# Nanobody side chains against a phage tail assembly protein

The target is a phage tail assembly protein from *Candidatus* Hamiltonella defensa, or possibly one domain of it. The binder is a 121-residue nanobody.

Target sequence: MKSIALSKPIKVHNETISVLDIQEPTFDQVEKFGIPFSYSERGDMRLDTRSALAYLPELAGIPRSSAQQLALHDVFVASMTLVGFF

Starting nanobody: QVQLVESGGRLVQTGGSLRLSCAASGDISSIRSMGWFRQAPGKEREFVAAILWRIGVRYYADSVAGRFTISRDNAKNTVALQMNSLKPEDTAIYYCAAVDRNSYFGTWSYWGQGTQVTVSS

Here is the predicted structure of the unmutated complex.
């Protein structure tokens, strides 16, 4: 589990949260969503944004509607945190 | 810090095979990916292959796909590059490299000294 401090709070059900706790992916989740990054022909890491965004609600234990409230900076930090599990 | 040391480069004939090895030492837990790059005389360094350290997923440049195989020896903290069906165009210095697990940009931050591979006609 990794925790990230949000630059902007989000609303989850009846609470406002400023910390997102991101769990490690399970085998079933990796099968479902794939690897959230790849290496290009030139060896550059490329984030698979669609895959990364699909992981976030399940790994953070929040509804998709709450994940949609995340500031873009916080989405980037969360996505890179996810990549670090792999 | 991670240190990388390549070995196995030598002269081989066209159509031959060669296996390169890269030994990693230091803070092994900080490695997300290891890989191989190569640089031919007068050319830019180019990507060859990568492997994700924990889960073993592999990536290859199109020029080597189907001919080269990257692998990891879990017990020895080594990565190997098996090179088959070698061509003169594969002649280069081959560098082992690694990506730190906490790298936001996935930068290849650790580099070995290189090992020379020469493929003769």
């Amino acid at each position: 589990m990794k925790s990230i401090a949000l630059s902007k709070p989000i609303k989850v059900h009846n609470e406002t949260i400023s910390v997102l706790d991101i769990q490690e992916p399970t085998f079933d989740q990796v099968e479902k969503f794939g690897i959230p990054f790849s290496y290009s022909e030139r060896g550059d890491m490329r984030l698979d944004t669609r895959s990364a965004l699909a992981y976030l609600p399940e790994l953070a234990g929040i509804p998709r509607s709450s994940a949609q409230q995340l500031a873009l900076h916080d989405v980037f930090v969360a996505s890179m945190t996810l990549v670090g599990f792999f | 810090q991670v240190q990388l040391v390549e070995s196995g480069g030598r002269l081989v004939q066209t159509g031959g095979s060669l296996r390169l090895s890269c030994a990693a030492s230091g803070d092994i837990s900080s490695i997300r990916s290891m890989g191989w790059f190569r640089q031919a005389p007068g050319k830019e360094r180019e990507f060859v292959a990568a492997i994700l350290w924990r889960i073993g997923v592999r990536y290859y440049a199109d020029s080597v796909a189907g001919r080269f195989t990257i692998s990891r020896d879990n017990a020895k903290n080594t990565v190997a590059l098996q090179m088959n069906s070698l061509k003169p165009e594969d002649t280069a210095i081959y560098y082992c490299a690694a990506v730190d697990r906490n790298s936001y940009f996935g930068t290849w931050s650790y580099w070995g000294q290189g090992t020379q591979v020469t493929v003769s006609s």

The target site combines a region of strands and loops, including Ile35, Phe37, Tyr39 and Gly43, with a largely hydrophobic helical surface that leads to the terminal Phe86. Numbering is sequential along each chain and follows no antibody scheme.

Nothing here is measured: all structures and effects on binding are computed. Each variant is built from and compared with the template, the best design so far. Replacements are always in the binder.

## CDR1, CDR2 and binder position 104

Is binding predicted to increase, decrease or stay unchanged with Arg32Asp/Tyr104Lys?

It is predicted to decrease sharply, so the starting design remains the template. There, binder Arg32 rests against target Val83 and Phe86, and binder Tyr104 against target Met80. The variant cannot be placed reliably. A short carboxylate may suit that nonpolar patch poorly, but either replacement could be responsible.

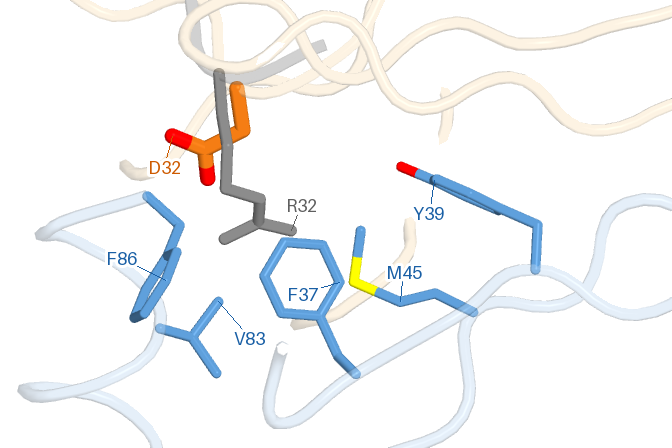
Arg32Asp near target Phe37, Val83 and Phe86, with the old side chain gray, the new one orange and target residues blue. The close-ups each come from a single predicted structure, whose polar contacts are dashed; the text goes by what most predictions agree on, which may be fewer bonds.

Does Ser33Thr/Ser109Asp make this a better binder?

Yes, it is predicted to, and the variant becomes the template. Binder Thr33 keeps serine's hydrogen bond and packing with target Tyr39 while adding a methyl group. Binder position 109 has no lasting contact in either form. Target Tyr39 now meets binder Leu52 instead of Ala50, and binder Tyr104 loosens from target Met80. A better fit around the target tyrosine is plausible, though neither replacement is isolated.

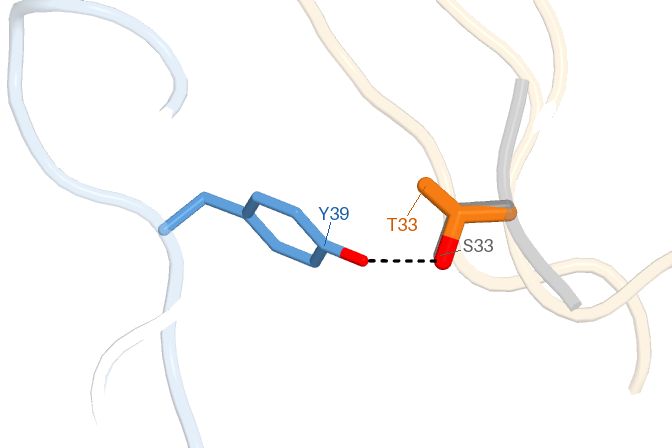
Ser33Thr beside target Tyr39.

If the template acquires Leu52Met/Tyr59His, which way would binding move?

Far downward, by prediction, so the template stands. Binder Met52 retains leucine's contacts with target Ile35 and Phe37 but loses Tyr39. Binder His59 lies against target Ser38 and Tyr39, as tyrosine does. The lost packing may matter, as may the smaller, more polar ring.

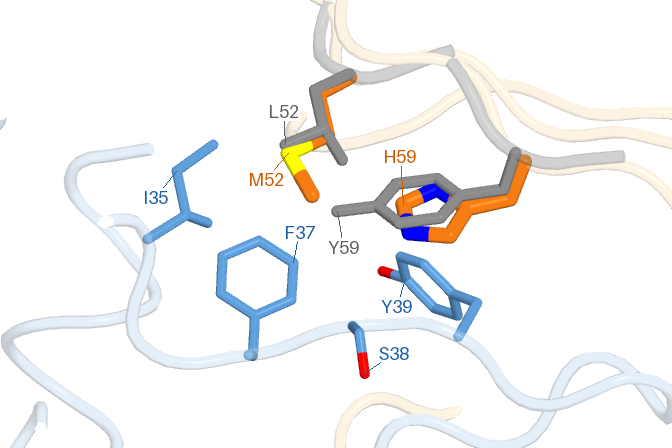
Leu52Met/Tyr59His with target Ile35, Phe37, Ser38 and Tyr39.

Is the interaction likely to be reinforced by Arg58Thr/Tyr104Arg?

Yes, the modelled interaction is stronger, and both replacements carry forward. Binder position 58 has no stable contact before or after. Binder Tyr104 only grazes target Met80, and arginine there grazes both Phe76 and Met80. Such faint contacts do not explain the gain.

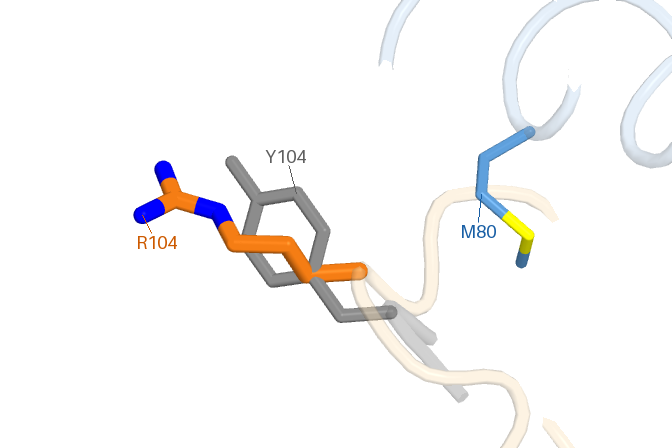
Tyr104Arg near target Met80.

## Around target Phe37 and Tyr39

How would you classify the effect of Tyr59Lys/Gly106Trp on binding: increased, decreased or unchanged?

Predicted binding is greatly decreased, and the template is kept. Binder Tyr59 normally covers target Ser38 and Tyr39, while binder Gly106 skims target Met45 and Met80. No dependable pose emerges for the variant. Losing a flat ring could cost packing, and tryptophan may not fit where glycine sits.

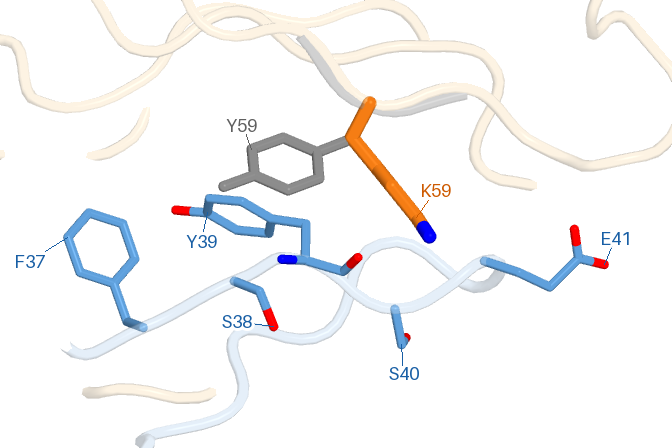
Tyr59Lys, laid onto the earlier design's pose, with target Phe37 through Glu41.

Does Leu52Trp/Trp108Gly improve the binder?

No, it is predicted to bind far worse and is set aside. In the template, binder Leu52 touches target Phe37 and Tyr39, while binder Trp108 meets target Tyr39 and hydrogen-bonds to the Gly43 backbone. The variant's placement is uncertain. Crowding at one position and a gap at the other are both possible.

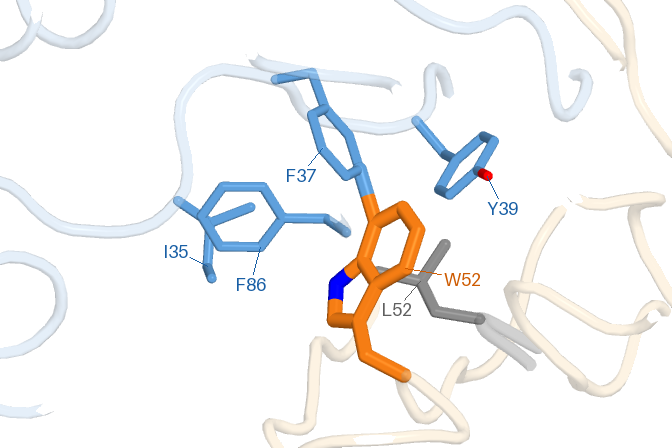
Leu52Trp among target Ile35, Phe37, Tyr39 and Phe86.

Suppose the template takes on Ile28Thr/Arg32Leu: where does binding go?

Upward, in the prediction, making this the new template. Binder Leu32 keeps arginine's packing against target Phe37 and Phe86, giving up Val83 and a hydrogen bond to Tyr39. Binder position 28 makes no persistent contact either way. Binder Val99 gains target Tyr39, while binder Arg54 loses its salt bridge to target Glu24. Leucine may suit the two phenyl rings better than a charged residue does, although Thr28 could contribute.

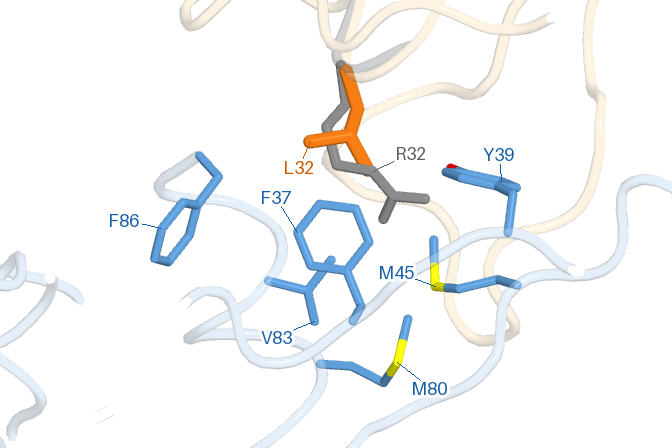
Arg32Leu with target Phe37, Tyr39, Val83 and Phe86.

## The target's C-terminal end and neighboring strands

Is Tyr59Phe/Arg101Tyr likely to strengthen the interaction?

No, it is expected to weaken it severely, and the template stays. Binder Phe59 preserves the contacts with target Ser38 and Tyr39. Binder Tyr101 still touches target Gly84 but lacks arginine's hydrogen bond to its backbone, and binder Asn102 loses its bond to target Lys2. These polar losses may outweigh new packing by binder Leu32 on target Val83 and binder Val57 on target Ile35. The missing hydroxyl at position 59 could also count.

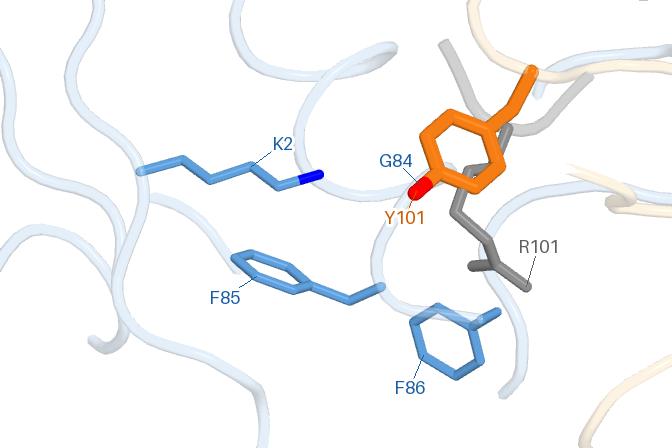
Arg101Tyr with target Lys2, Gly84, Phe85 and Phe86.

Does Leu52Phe/Phe105Met leave binding increased, decreased or unchanged?

Computed binding is decreased, so neither replacement is kept. Binder Phe52 reaches target Phe37 and Tyr39 just as leucine does, and binder Met105 retains phenylalanine's contact with target Phe76. However, binder Leu32 loses target Phe86, suggesting that the new shapes disturb the fit elsewhere.

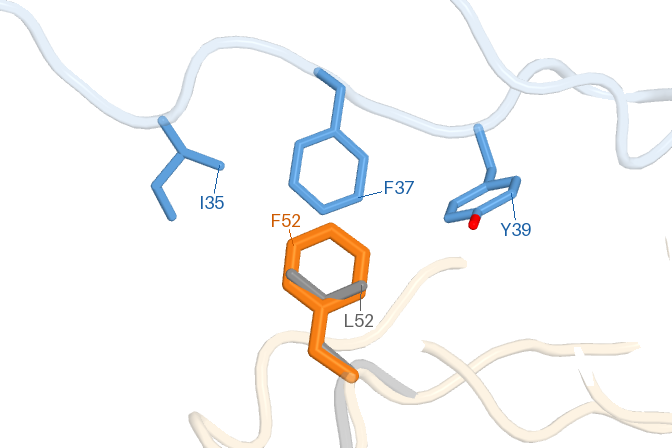
Leu52Phe beside target Ile35, Phe37 and Tyr39.

Is the nanobody a better binder with Leu32Ser/Arg104Pro?

No, a worse one by prediction, and the template holds. Binder Leu32 sits against target Phe37 and Phe86, whereas serine merely brushes Phe86. Binder Pro104 keeps arginine's marginal contacts with target Phe76 and Met80 but not His73, and binder Val99 loses target Tyr39. Reduced hydrophobic packing is a reasonable explanation, though proline may also constrain CDR3.

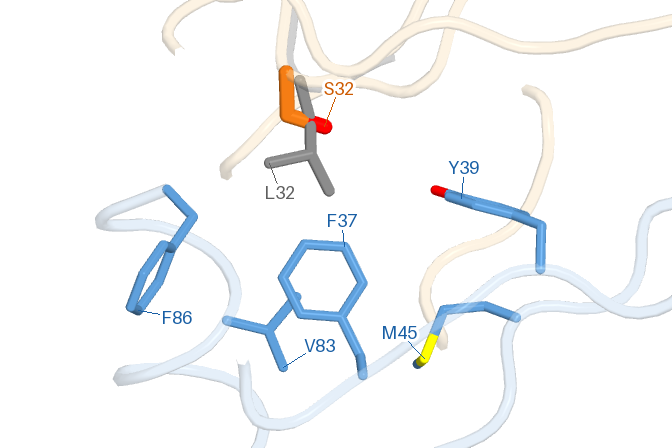
Leu32Ser near target Phe37, Tyr39 and Phe86.

In which direction would Thr33Tyr/Arg101Met move binding?

Steeply downward, according to the prediction, so the pair is dropped. In the template, binder Thr33 packs against and hydrogen-bonds to target Tyr39, and binder Arg101 does likewise with the target Gly84 backbone. The variant has no trustworthy pose. Tyrosine may be too large for threonine's place, and methionine's side chain cannot donate a hydrogen bond.

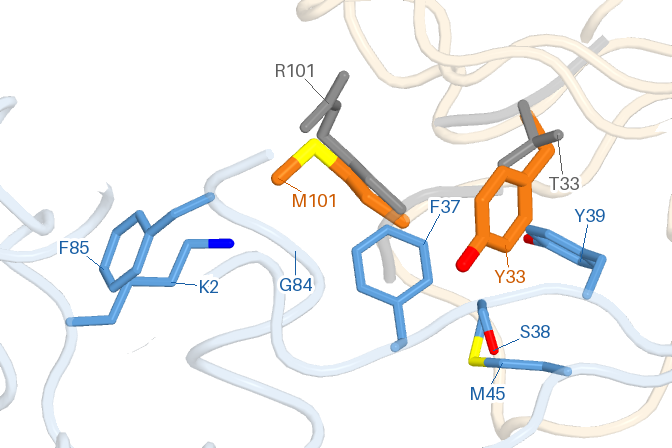
Thr33Tyr/Arg101Met, laid onto the earlier design's pose, with target Lys2, Phe37, Tyr39 and Gly84.

Should Arg101Gln/Trp108Ser reinforce the interaction?

No, it is predicted to undermine it badly, leaving the template in place. Binder Arg101 and Trp108 hydrogen-bond to the target backbone at Gly84 and Gly43, respectively, and the tryptophan also leans on target Tyr39. Both new side chains are polar but may be too short to substitute. Without a reliable pose, that remains an inference.

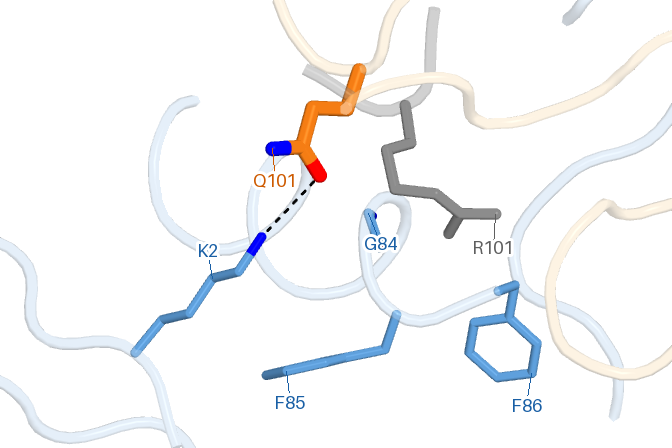
Arg101Gln near target Lys2, Gly84, Phe85 and Phe86.

## The target's aromatic cluster

Is binding increased, decreased or unchanged by Leu32Tyr/Val99Phe?

Modelled binding is greatly decreased, and the variant is discarded. In the template, binder Leu32 meets target Phe37 and Phe86, and binder Val99 meets target Tyr39. Two added rings may overfill this region, although the variant's placement is too uncertain to show it.

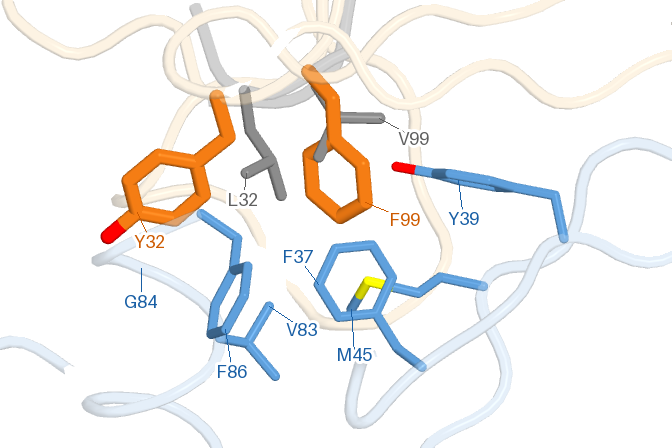
Leu32Tyr/Val99Phe among target Phe37, Tyr39, Val83 and Phe86.

Does Leu52Gln/Arg101Asp produce a better binder?

No, predicted binding is much worse, so the template remains. Binder Gln52 keeps target Phe37 but loses Tyr39. Binder Asp101 touches target Gly84 without arginine's hydrogen bond, while binder Arg54 shifts its bond from the backbone of target Phe85 to that of Gly84. An amide probably suits the aromatic surface less well than leucine, and a carboxylate cannot donate to a backbone carbonyl.

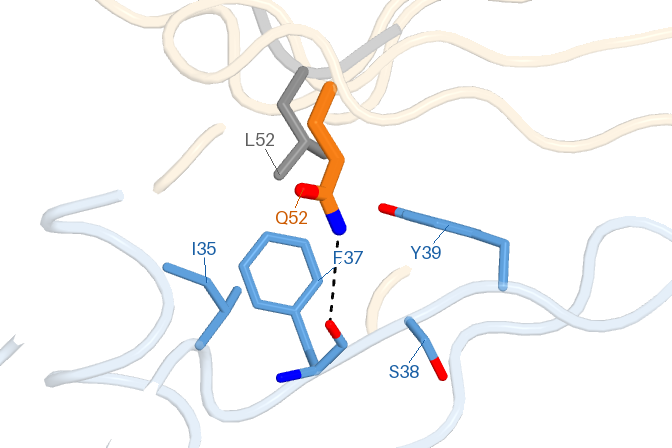
Leu52Gln with target Ile35, Phe37, Ser38 and Tyr39.

Were the template to gain Leu32Tyr/Tyr59Trp, which way would binding shift?

A long way down, as computed, and the pair is not adopted. Both positions keep their partners, with binder Tyr32 adding a hydrogen bond to the target Val83 backbone and binder Trp59 adding target Phe37. Other gains include the salt bridge from binder Arg54 to target Glu24. Yet binder Ile55, Val99 and Arg101 lose packing against target Ile35, Tyr39 and Gly84, respectively. The larger rings may make new contacts at the expense of overall fit.

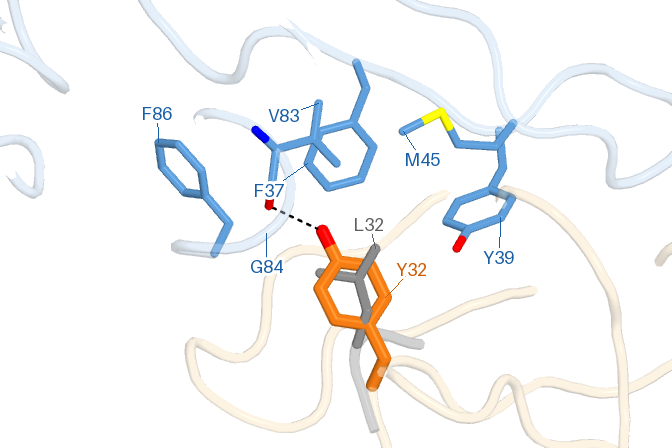
Leu32Tyr near target Phe37, Val83, Gly84 and Phe86.

Is Leu52Asn/Ser103Gly likely to reinforce binding?

No, binding is expected to weaken, and the template is retained. Binder Asn52 holds target Phe37 but loses Tyr39, which binder Val99 also releases. Binder Gly103 gives up serine's faint contact with target Met80. Binder Phe105 gains target Met45, Leu47 and Met80, apparently without making up for the thinner packing around Tyr39.

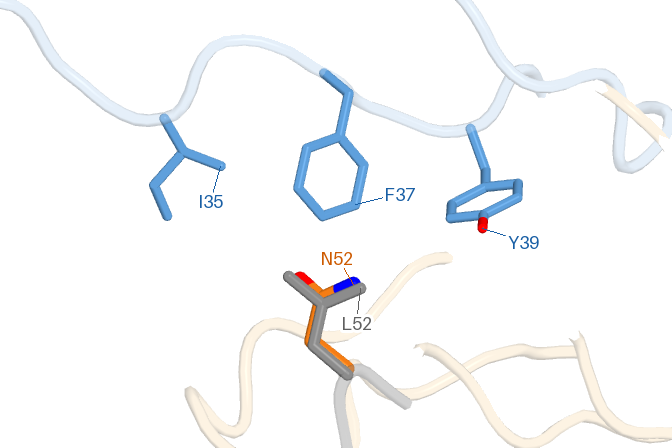
Leu52Asn beside target Ile35, Phe37 and Tyr39.

## Binder position 32 and its surroundings

Would you class binding after Leu32Arg/Thr33Ser as increased, decreased or unchanged?

Decreased, by prediction, so these two starting residues are not restored. Binder Arg32 regains target Val83 and the hydrogen bond to Tyr39, while binder Ser33 matches threonine's contacts. Target Tyr39 exchanges binder Val99 for Ala50, and binder Val57 gains target Ile35. The contacts alone do not explain the drop, but the more hydrophobic leucine and threonine pair may suit this surface better.

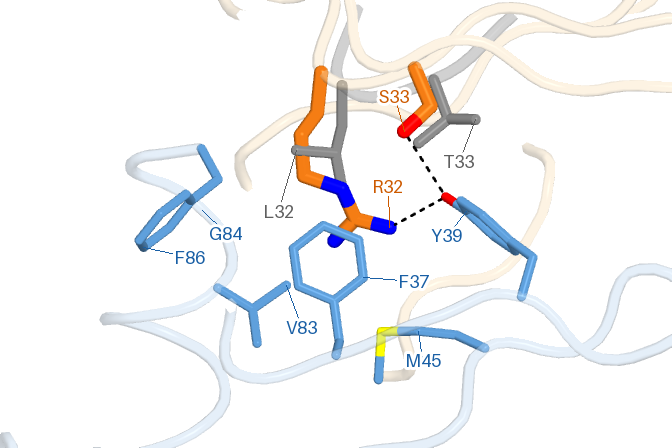
Leu32Arg/Thr33Ser with target Phe37, Tyr39, Val83 and Phe86.

Does Leu32Ile/Arg54Val make the nanobody bind better?

No, far worse in the prediction, and the template is unchanged. Binder Ile32 retains target Phe86 but loses Phe37. Binder Arg54 hydrogen-bonds to the target Phe85 backbone and lies along Phe86, whereas valine loses the bond and scarcely reaches the ring. Both the altered branching and the shortened reach may contribute.

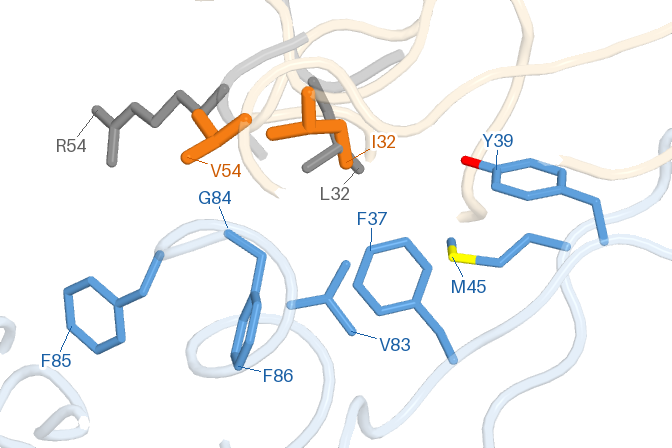
Leu32Ile/Arg54Val near target Phe37, Phe85 and Phe86.

If Leu32Ser/Trp108Phe enters the template, where would binding head?

Sharply downward, as modelled, so it is not carried forward. Binder Ser32 loses target Phe37 and only grazes Phe86. Binder Phe108 still meets target Tyr39 but, lacking the indole NH, loses the bond to the Gly43 backbone. Binder Val99 also loses target Tyr39, while binder Arg54 regains its salt bridge to target Glu24. The drop exceeds that of Leu32Ser/Arg104Pro, hinting that tryptophan matters, though no variant isolates it.

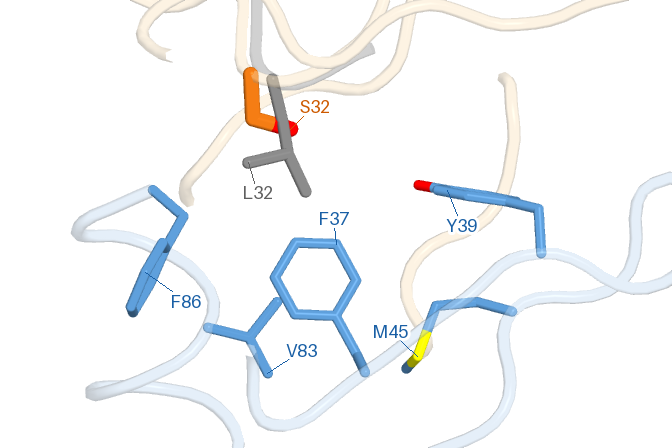
Leu32Ser with target Phe37, Tyr39, Val83 and Phe86.

## What this target wants from a binder

The best design carries Ile28Thr/Arg32Leu/Ser33Thr/Arg58Thr/Tyr104Arg/Ser109Asp. It is predicted to bind far better than the starting nanobody, and its interface is modelled with confidence.

Final sequence: QVQLVESGGRLVQTGGSLRLSCAASGDTSSILTMGWFRQAPGKEREFVAAILWRIGVTYYADSVAGRFTISRDNAKNTVALQMNSLKPEDTAIYYCAAVDRNSRFGTWDYWGQGTQVTVSS

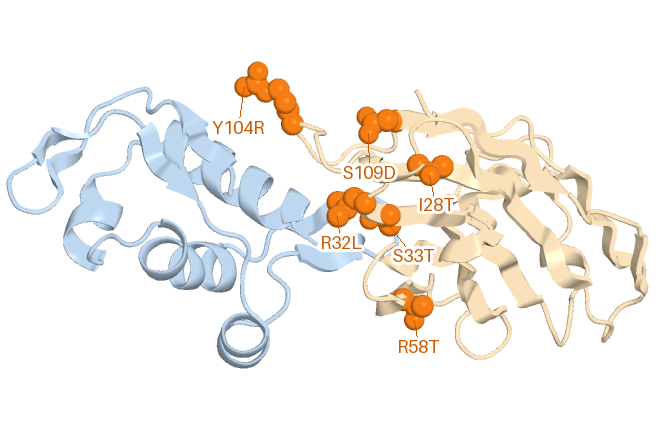
The whole final complex, with the target pale blue, the binder pale orange and side chains that differ from the start as orange spheres.

The predictions favor moderately sized side chains fitted around target Phe37, Tyr39 and Phe86. On the binder, that means leucine at 32 and 52, a small hydrogen-bonding threonine at 33 and valine at 99, with Tyr59 covering target Ser38 and Tyr39.

They also favor hydrogen-bond donors long enough to reach the target backbone: binder Arg54 to target Phe85, binder Arg101 to target Gly84 and binder Trp108 to target Gly43. Binder Phe105 adds packing against target Phe76. Binder Phe47, Ile55, Asp62 and Asn102 also make contacts, but their alternatives are untested. The retained replacements at 28, 58, 104 and 109 have little or no contact, so their value is unclear.

Because replacements come in pairs, individual preferences are inferred. With that caution, the predictions argue against charged, very small or bulky residues at binder position 32, against polar, flexible or aromatic substitutes for Leu52, against replacing Tyr59, and against removing the donors that reach the backbone. They favor preserving the fit around the target's aromatic rings over simply adding contacts.